Mutational analysis of a nanobody designed against an Amphi-Trp domain protein

The target was an Amphi-Trp domain-containing protein from Pseudonocardiaceae: MTEQEFAMLVHEVAHEEAPRLFAIVEEYGEQESVRVAGYGVAFEDRAEVSSVEGGFHLSSQSAENARTLFELSSRSAGTRRAHVVWLDGAGSGVAG

The starting binder was a 121-residue nanobody: EVQLVESGGGLVQAGGSLRLSCAASGRTSSIFQMGWFRQAPGKERTFVARIIPDFDATYYADSVKGRFTISRDNAKNTVYLQMNSLKPEDTAIYYCAADLTFSEDLEFAYWGQGTQVTVSS

Modelled complex:
């Protein structure tokens, strides 16, 4: 196997095993404002989330479980709902 | 009414490991989450790690992620903090804390008396 072939294999393995990228967005009021609370990656059996403001990392079984926990933790601060927003491919947007 | 008792603190060299334990007693069936906080001399108490068993979820402060592991022994109502790759900046009094809810009070309701961890260079 050449170095070039091995480099391609490294790339292929990374793409085959890639998790899905997502954000947790907290909604305040009745559709008054939103804030990104965290960014994470979802594997088939777990999700790993880094908080934007809180300086913490959350490990849970899924993006939905992470969403629920963010919603619960921020309710007293005025969060009405938290949302999972999937970002895999979303940031490529319009060409240019 | 929940009582928390920490143990396992001590003196350890940088790069070493230590395991803290927190035993809960009293109305332990009401506990929603448990965790660890620490306070260095002259500084405010800061979050280290917590566990929410019903969600099989763990949280870690960024400063300890990858080095510390929180775990729970359901049979003993005991939470552990395994601390690896210790650094002098980890020197602090470590407090166990427990809370009966997550959403209403973001602050933990019950606290232990703390255990000293000292990491020497």
């Amino acid at each position: 196997m050449t170095e070039q072939e091995f480099a391609m294999l490294v790339h292929e393995v990374a793409h085959e095993e890639a998790p899905r990228l997502f954000a947790i967005v907290e909604e305040y009021g009745e559709q008054e404002s939103v804030r990104v609370a965290g960014y994470g990656v979802a594997f088939e059996d777990r999700a790993e989330v880094s908080s934007v403001e809180g300086g913490f990392h959350l490990s849970s079984q899924s993006a939905e479980n992470a969403r629920t926990l963010f919603e619960l933790s921020s309710r007293s601060a005025g969060t009405r709902r938290a949302h999972v927003v999937w970002l895999d491919g979303a940031g490529s947007g319009v060409a240019g | 009414e929940v009582q928390l008792v920490e143990s396992g603190g001590g003196l350890v060299q940088a790069g070493g490991s230590l395991r803290l334990s927190c035993a809960a007693s009293g109305r332990t069936s009401s506990i929603f989450q448990m965790g660890w906080f620490r306070q260095a001399p002259g500084k405010e108490r800061t979050f280290v790690a917590r566990i929410i068993p019903d969600f099989d979820a763990t949280y870690y402060a960024d400063s300890v992620k990858g080095r510390f592991t929180i775990s729970r022994d359901n049979a003993k109502n005991t939470v552990y903090l395994q601390m690896n790759s210790l650094k002098p900046e980890d020197t602090a009094i470590y407090y166990c804390a427990a809370d009966l809810t997550f959403s209403e009070d973001l602050e933990f309701a019950y606290w232990g008396q703390g255990t000293q961890v000292t990491v020497s260079s």

The site comprised a target strand (F56 to S60), its flanking loop residues G55 and Q61, and a helical surface (N65, T68, L69, L72, S73 and S76). Every structure and outcome here reflects a computational view of the interface rather than a laboratory result. Residues were numbered sequentially along each chain, not by an antibody scheme. Each candidate was built from, and compared with, the best design so far, the incumbent. The first incumbent was the starting nanobody, which could not be placed reliably on the target.

Candidate 1 carried I52W and F55W in CDR2, where neither original residue had an established contact. After these mutations, predicted affinity was lower. Placement remained uncertain, so the larger rings could not be tied to any particular clash.

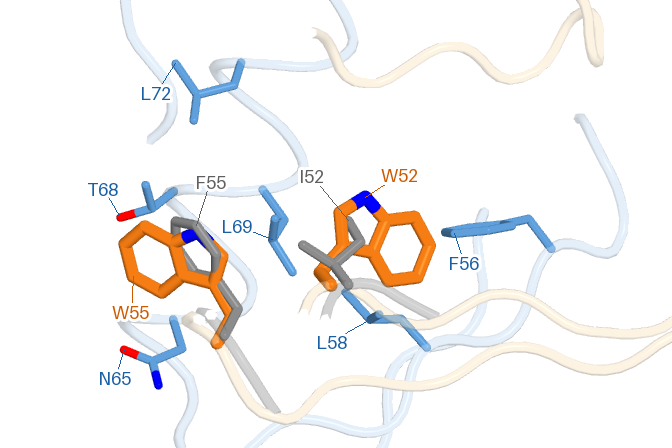
Binder mutations I52W and F55W with target F56, L58, T68 and L69, showing old side chains in gray, new ones in orange and target residues in blue. Each close-up shows one of several predicted models, with close polar atoms joined by dashes; the text goes by what most predictions agree on, which may be fewer bonds.

Candidate 2 combined F55Y and A57L, also at CDR2 positions without known partners. The modelled interaction suffered. The added hydroxyl and bulk brought no dependable pose from which to infer a cause.

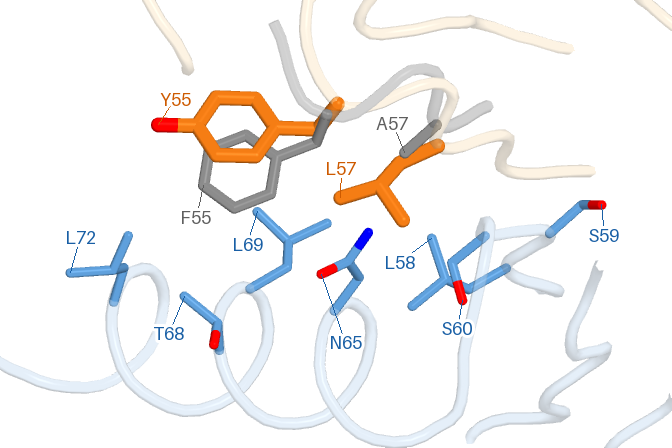
F55Y and A57L with target L58, S60, N65 and L69.

Candidate 3 introduced F55G and A57D in CDR2 and E104T and L106F in CDR3, none at a defined contact. The model suggested weaker binding than before. The complex was still unresolved, and the mutations could not be separated.

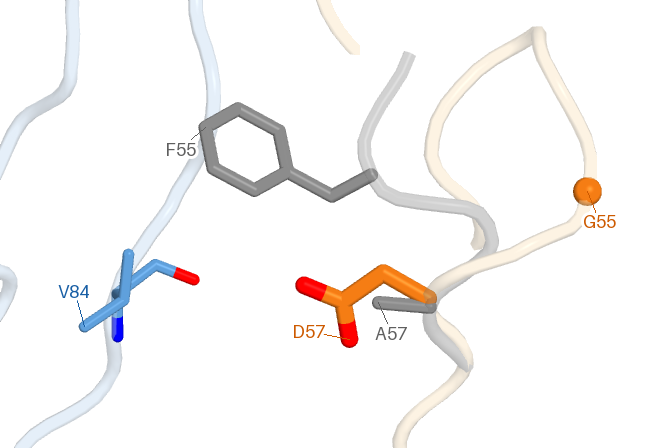
F55G and A57D with target V84, the old binder overlaid on the new pose.

Candidate 4 paired I52F with L106N, replacing aliphatic residues whose partners were unknown. The predicted verdict was an impaired binder. Again, there were no trustworthy contacts to explain it.

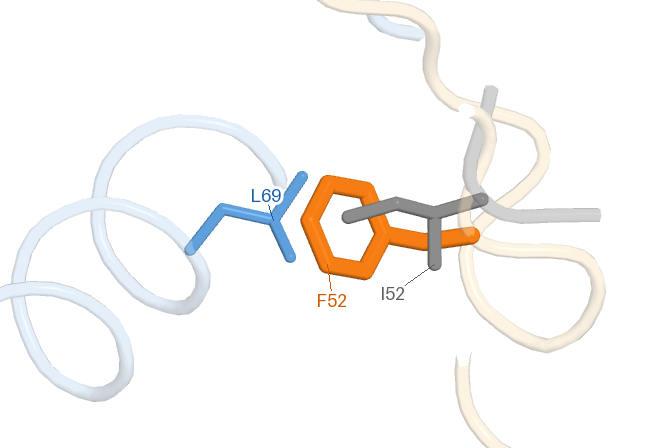
I52F with target L69.

Candidate 5 made Y59K in CDR2 and F102Y in CDR3, where neither original ring had a settled position on the target. The pair hurt computed binding. This variant also lacked a reliable placement.

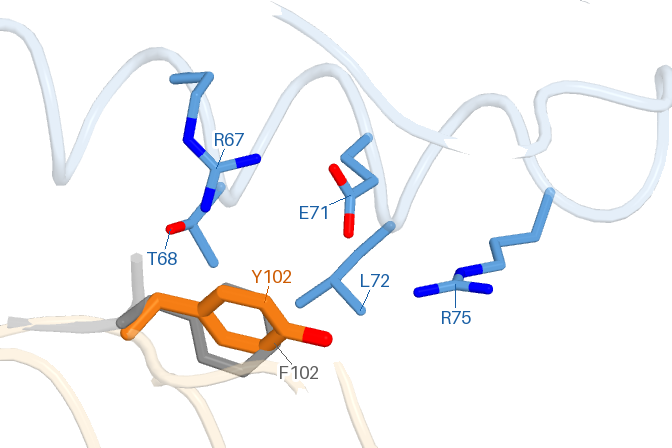
F102Y with target T68, E71 and L72, the old binder overlaid on the new pose.

Candidate 6 carried F102L and D105G, both at CDR3 positions without assigned contacts. Predicted affinity was much higher, and this became the incumbent. A defined pose emerged, with binder L102 against target L69, L72 and S73, while binder G105 made no lasting contact. Leucine may have fitted this partly nonpolar helical surface, or glycine may have freed the loop to bend; neither was tested alone.

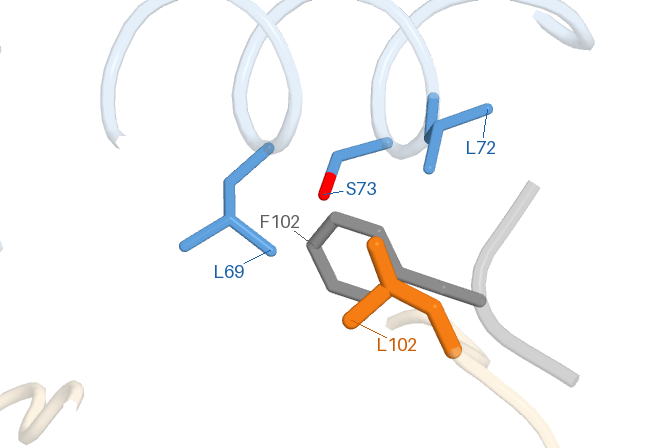
F102L with target L69, L72 and S73.

Candidate 7 combined I52V and D56Y. Binder I52 had grazed target L69, and binder D56 had rested against target Q61 and hydrogen-bonded to it. The modelled interaction benefited, and both mutations were retained. Valine still only brushed target L69, and tyrosine lay against target Q61 without the hydrogen bond. That bond thus seemed dispensable, although the source of the gain was unclear.

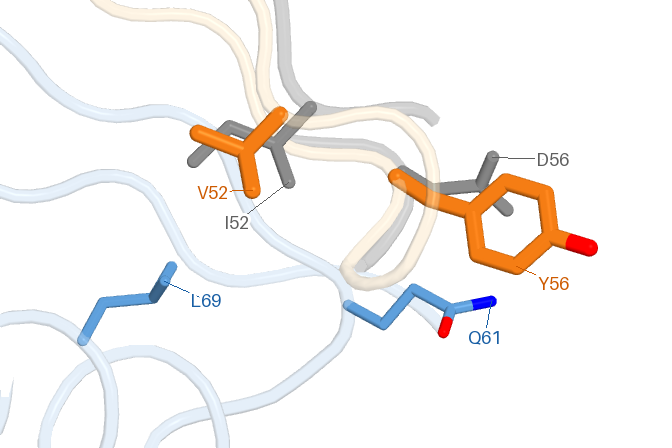
I52V and D56Y with target Q61 and L69.

Candidate 8 introduced T58Y, Y59L, L102Q and E107Y. Binder T58 had shared a backbone hydrogen bond with target S59, binder Y59 had covered target F56 and L58, and binder L102 had met the helix; binder E107 had no regular partner. The model suggested far lower affinity. The pose became uncertain, perhaps because the strand and helix contacts were disturbed together.

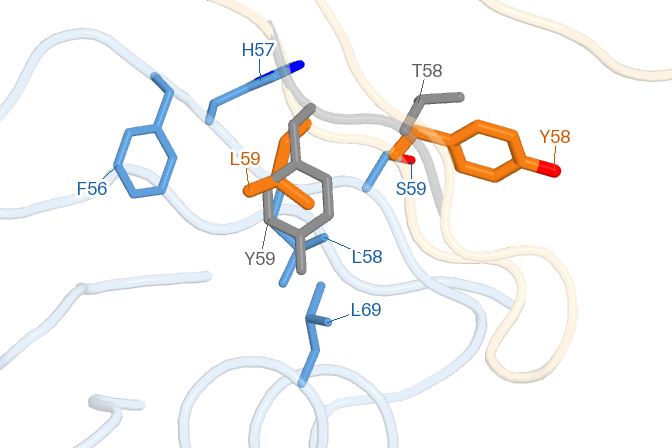
T58Y and Y59L with target F56, H57, L58 and S59.

Candidate 9 paired Y59F with L102W, at the same contacts with the target's strand and helix, respectively. It was predicted to be a severely impaired binder. No reliable placement survived, although position 59 remained aromatic. Either the missing hydroxyl or the bulk of tryptophan could have been responsible.

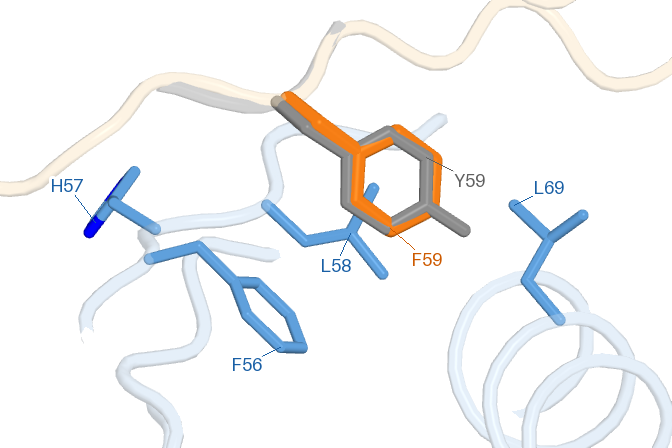
Y59F with target F56, L58 and L69.

Candidate 10 made Y56D, Y59M, L102I and E104K. The old residues had touched, in order, target Q61, the F56 and L58 pair, the helix and, faintly, S73. The mutations greatly hurt computed binding. Binder I102 lost steady contact, whereas the other replacements kept their partners. Binder R50 gained a hydrogen bond to target S73, and binder F55 reached target N65. Methionine may have been a poor substitute for a flat ring, even against the same neighbours.

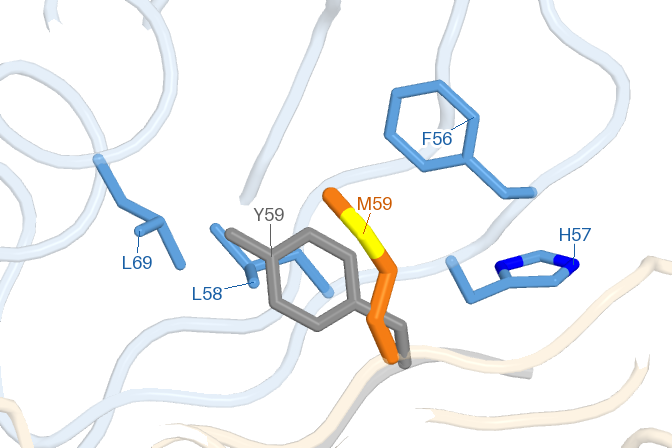
Y59M with target F56, L58 and L69.

Candidate 11 carried Y59R and L102I, again altering the residues against the target's strand and helix. Predicted affinity was much lower. The binder could no longer be positioned with confidence. A charge beside nonpolar target F56 and L58 was a plausible cause, though isoleucine could have contributed.

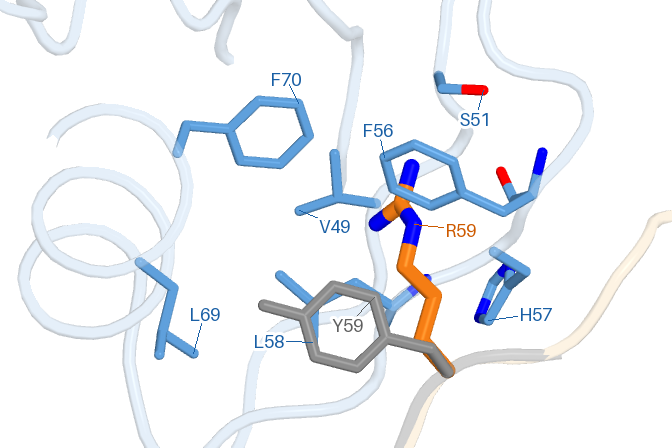
Y59R with target F56, L58 and L69, the variant overlaid on the earlier design's pose.

Candidate 12 combined L102D and E104D, replacing the leucine on the target helix and the glutamate that skimmed target S73. The modelled interaction was essentially unaffected, and the incumbent stayed. Neither aspartate held a contact, but binder F55 reached target N65 and binder L106 met target S73, possibly compensating. Leucine 102 was therefore not indispensable, which shifted suspicion for the preceding losses toward binder position 59.

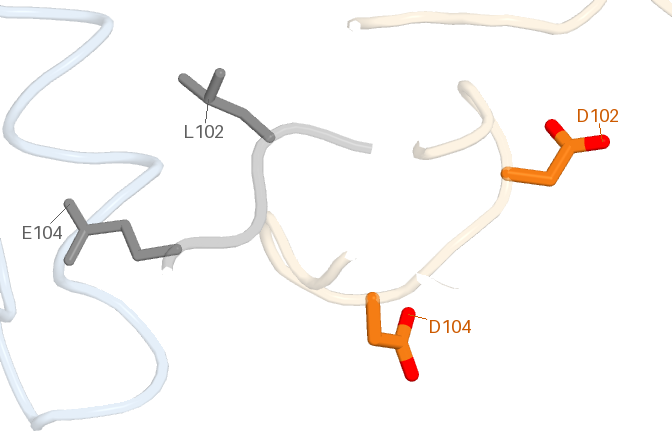
L102D and E104D, the old binder overlaid on the new pose, with no target residue near enough to draw.

Candidate 13 introduced F55I and Y59P. Binder F55 had leaned on target T68 and L69, and binder Y59 on target F56 and L58. The model suggested far weaker binding. The defined pose disappeared. Both rings were gone, and proline may also have distorted the backbone beside the target strand.

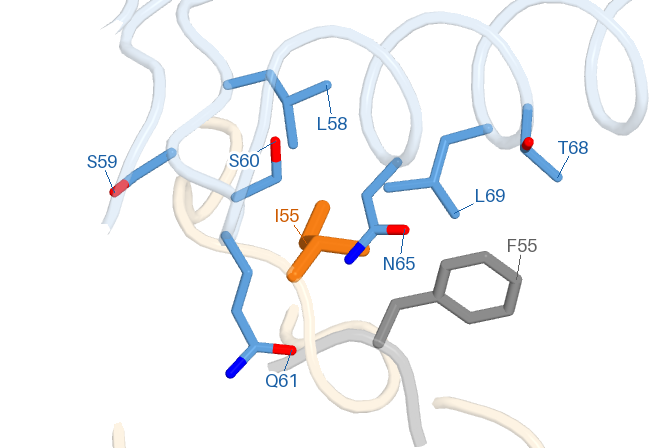
F55I with target N65, T68 and L69, the variant overlaid on the earlier design's pose.

Candidate 14 paired Y56F with Y59Q, replacing the tyrosines against target Q61 and against target F56 and L58. The predicted verdict was a much poorer binder. Both replacements kept those partners. Binder R50 hydrogen-bonded to target S73 and binder F55 met target N65, while binder L102 left S73. Polar glutamine probably covered the hydrophobic patch less well than tyrosine.

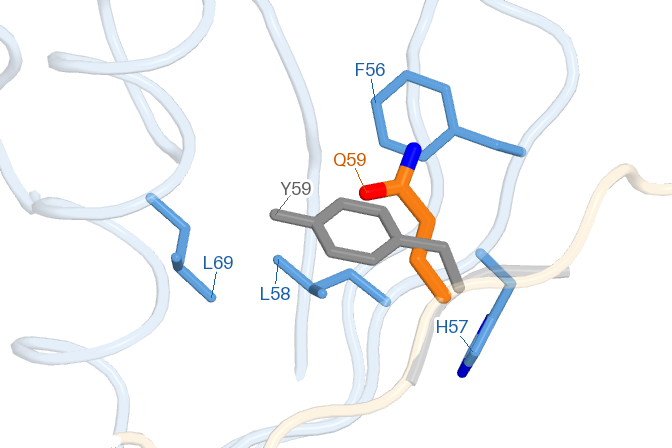
Y59Q with target F56, L58 and L69.

Candidate 15 made Q33S in CDR1, Y56D in CDR2, and L106P and A109D in CDR3. Of the old residues, only binder Y56 had a steady partner, target Q61. The set helped computed binding and was carried forward. The restored aspartate still adjoined target Q61, the other replacements made no persistent contact, and binder F55 extended to target N65. An indirect effect on loop shape was possible, but no single mutation could be credited.

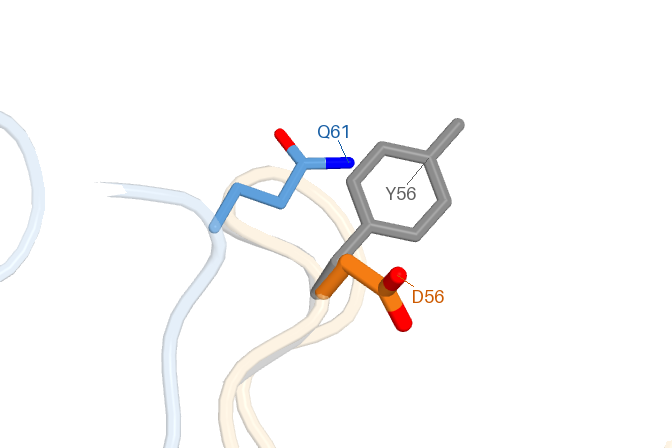
Y56D with target Q61.

Candidate 16 carried A57I and Y59I. Binder A57 had touched target S60, and binder Y59 had lain over target F56 and L58. Predicted affinity was far lower. Both isoleucines kept those contacts and reached target L69, with binder I57 also meeting target L58 and N65. Binder V52 settled against target L69, and binder D56 hydrogen-bonded to target Q61. Binder F55, however, exchanged its packing against target N65 and L69 for a backbone hydrogen bond to N65. The added contacts apparently could not offset a displaced phenylalanine and a missing tyrosine.

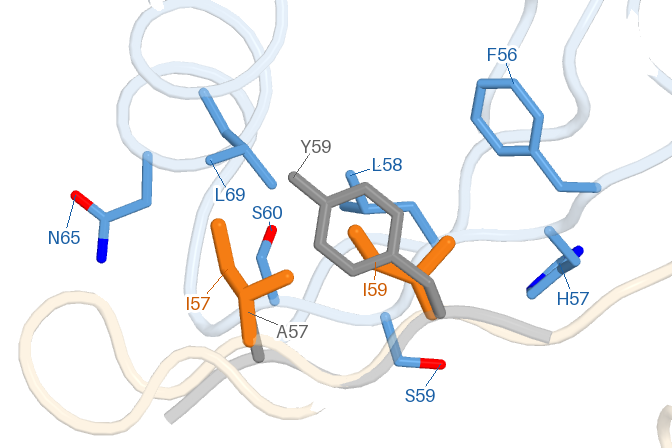
A57I and Y59I with target F56, L58, S60, N65 and L69.

Candidate 17 combined E104P and F108W. In the incumbent, binder E104 had lain against target S73 and S74, with a backbone hydrogen bond to S73; binder F108 had no stable partner. The modelled interaction benefited, and both mutations were kept. Proline retained only the packing against target S73, tryptophan made no steady contact, and binder L102 left target L72. The contacts did not explain the gain, although proline may have stiffened CDR3 in a useful shape.

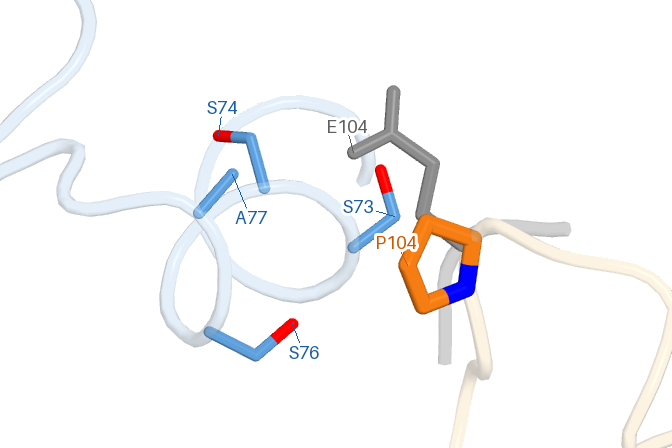
E104P with target S73, S74, S76 and A77.

Candidate 17 was the best design overall, with a confidently modelled interface and far better predicted binding than the start. It carried Q33S, I52V, F102L, E104P, D105G, L106P, F108W and A109D: EVQLVESGGGLVQAGGSLRLSCAASGRTSSIFSMGWFRQAPGKERTFVARIVPDFDATYYADSVKGRFTISRDNAKNTVYLQMNSLKPEDTAIYYCAADLTLSPGPEWDYWGQGTQVTVSS

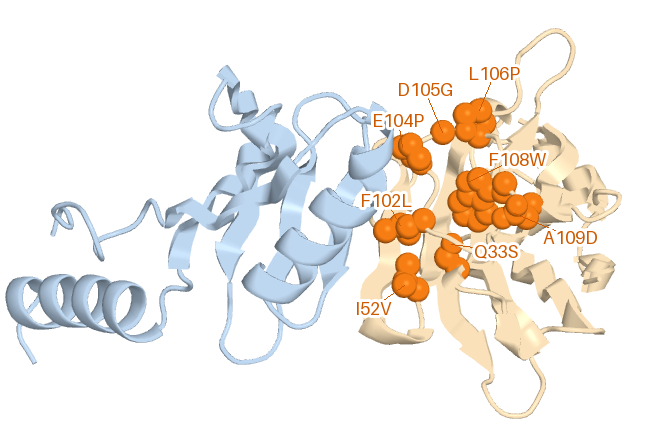
The final complex, with the target in pale blue, the binder in pale orange and side chains differing from the start as orange spheres.

The predictions favored a binder whose CDR2 and adjoining framework ran alongside the target strand. Backbone hydrogen bonds joined binder T58, Y60 and D62 to target S59, H57 and G55, respectively. Binder D62 also engaged target F56, and binder K65 rested against target H57. Among side chains, the clearest preference was for binder Y59 over hydrophobic target F56 and L58. Every candidate that replaced it, even with phenylalanine, fared worse, although each carried other mutations. With the same caveat, the predictions favored phenylalanine at binder position 55, against target N65, T68 and L69, and a small alanine at 57, beside target S60. Position 56 accepted aspartate or tyrosine against target Q61.

In CDR3, the predictions favored L102 against target L69 and S73 and P104 against S73, in a loop that also contained G105 and P106, though the helix contact was negotiable. The changes to avoid were replacing binder Y59 or F55, placing aromatic bulk at binder position 52, and pursuing extra contacts at the expense of the rings already seated on the strand and helix.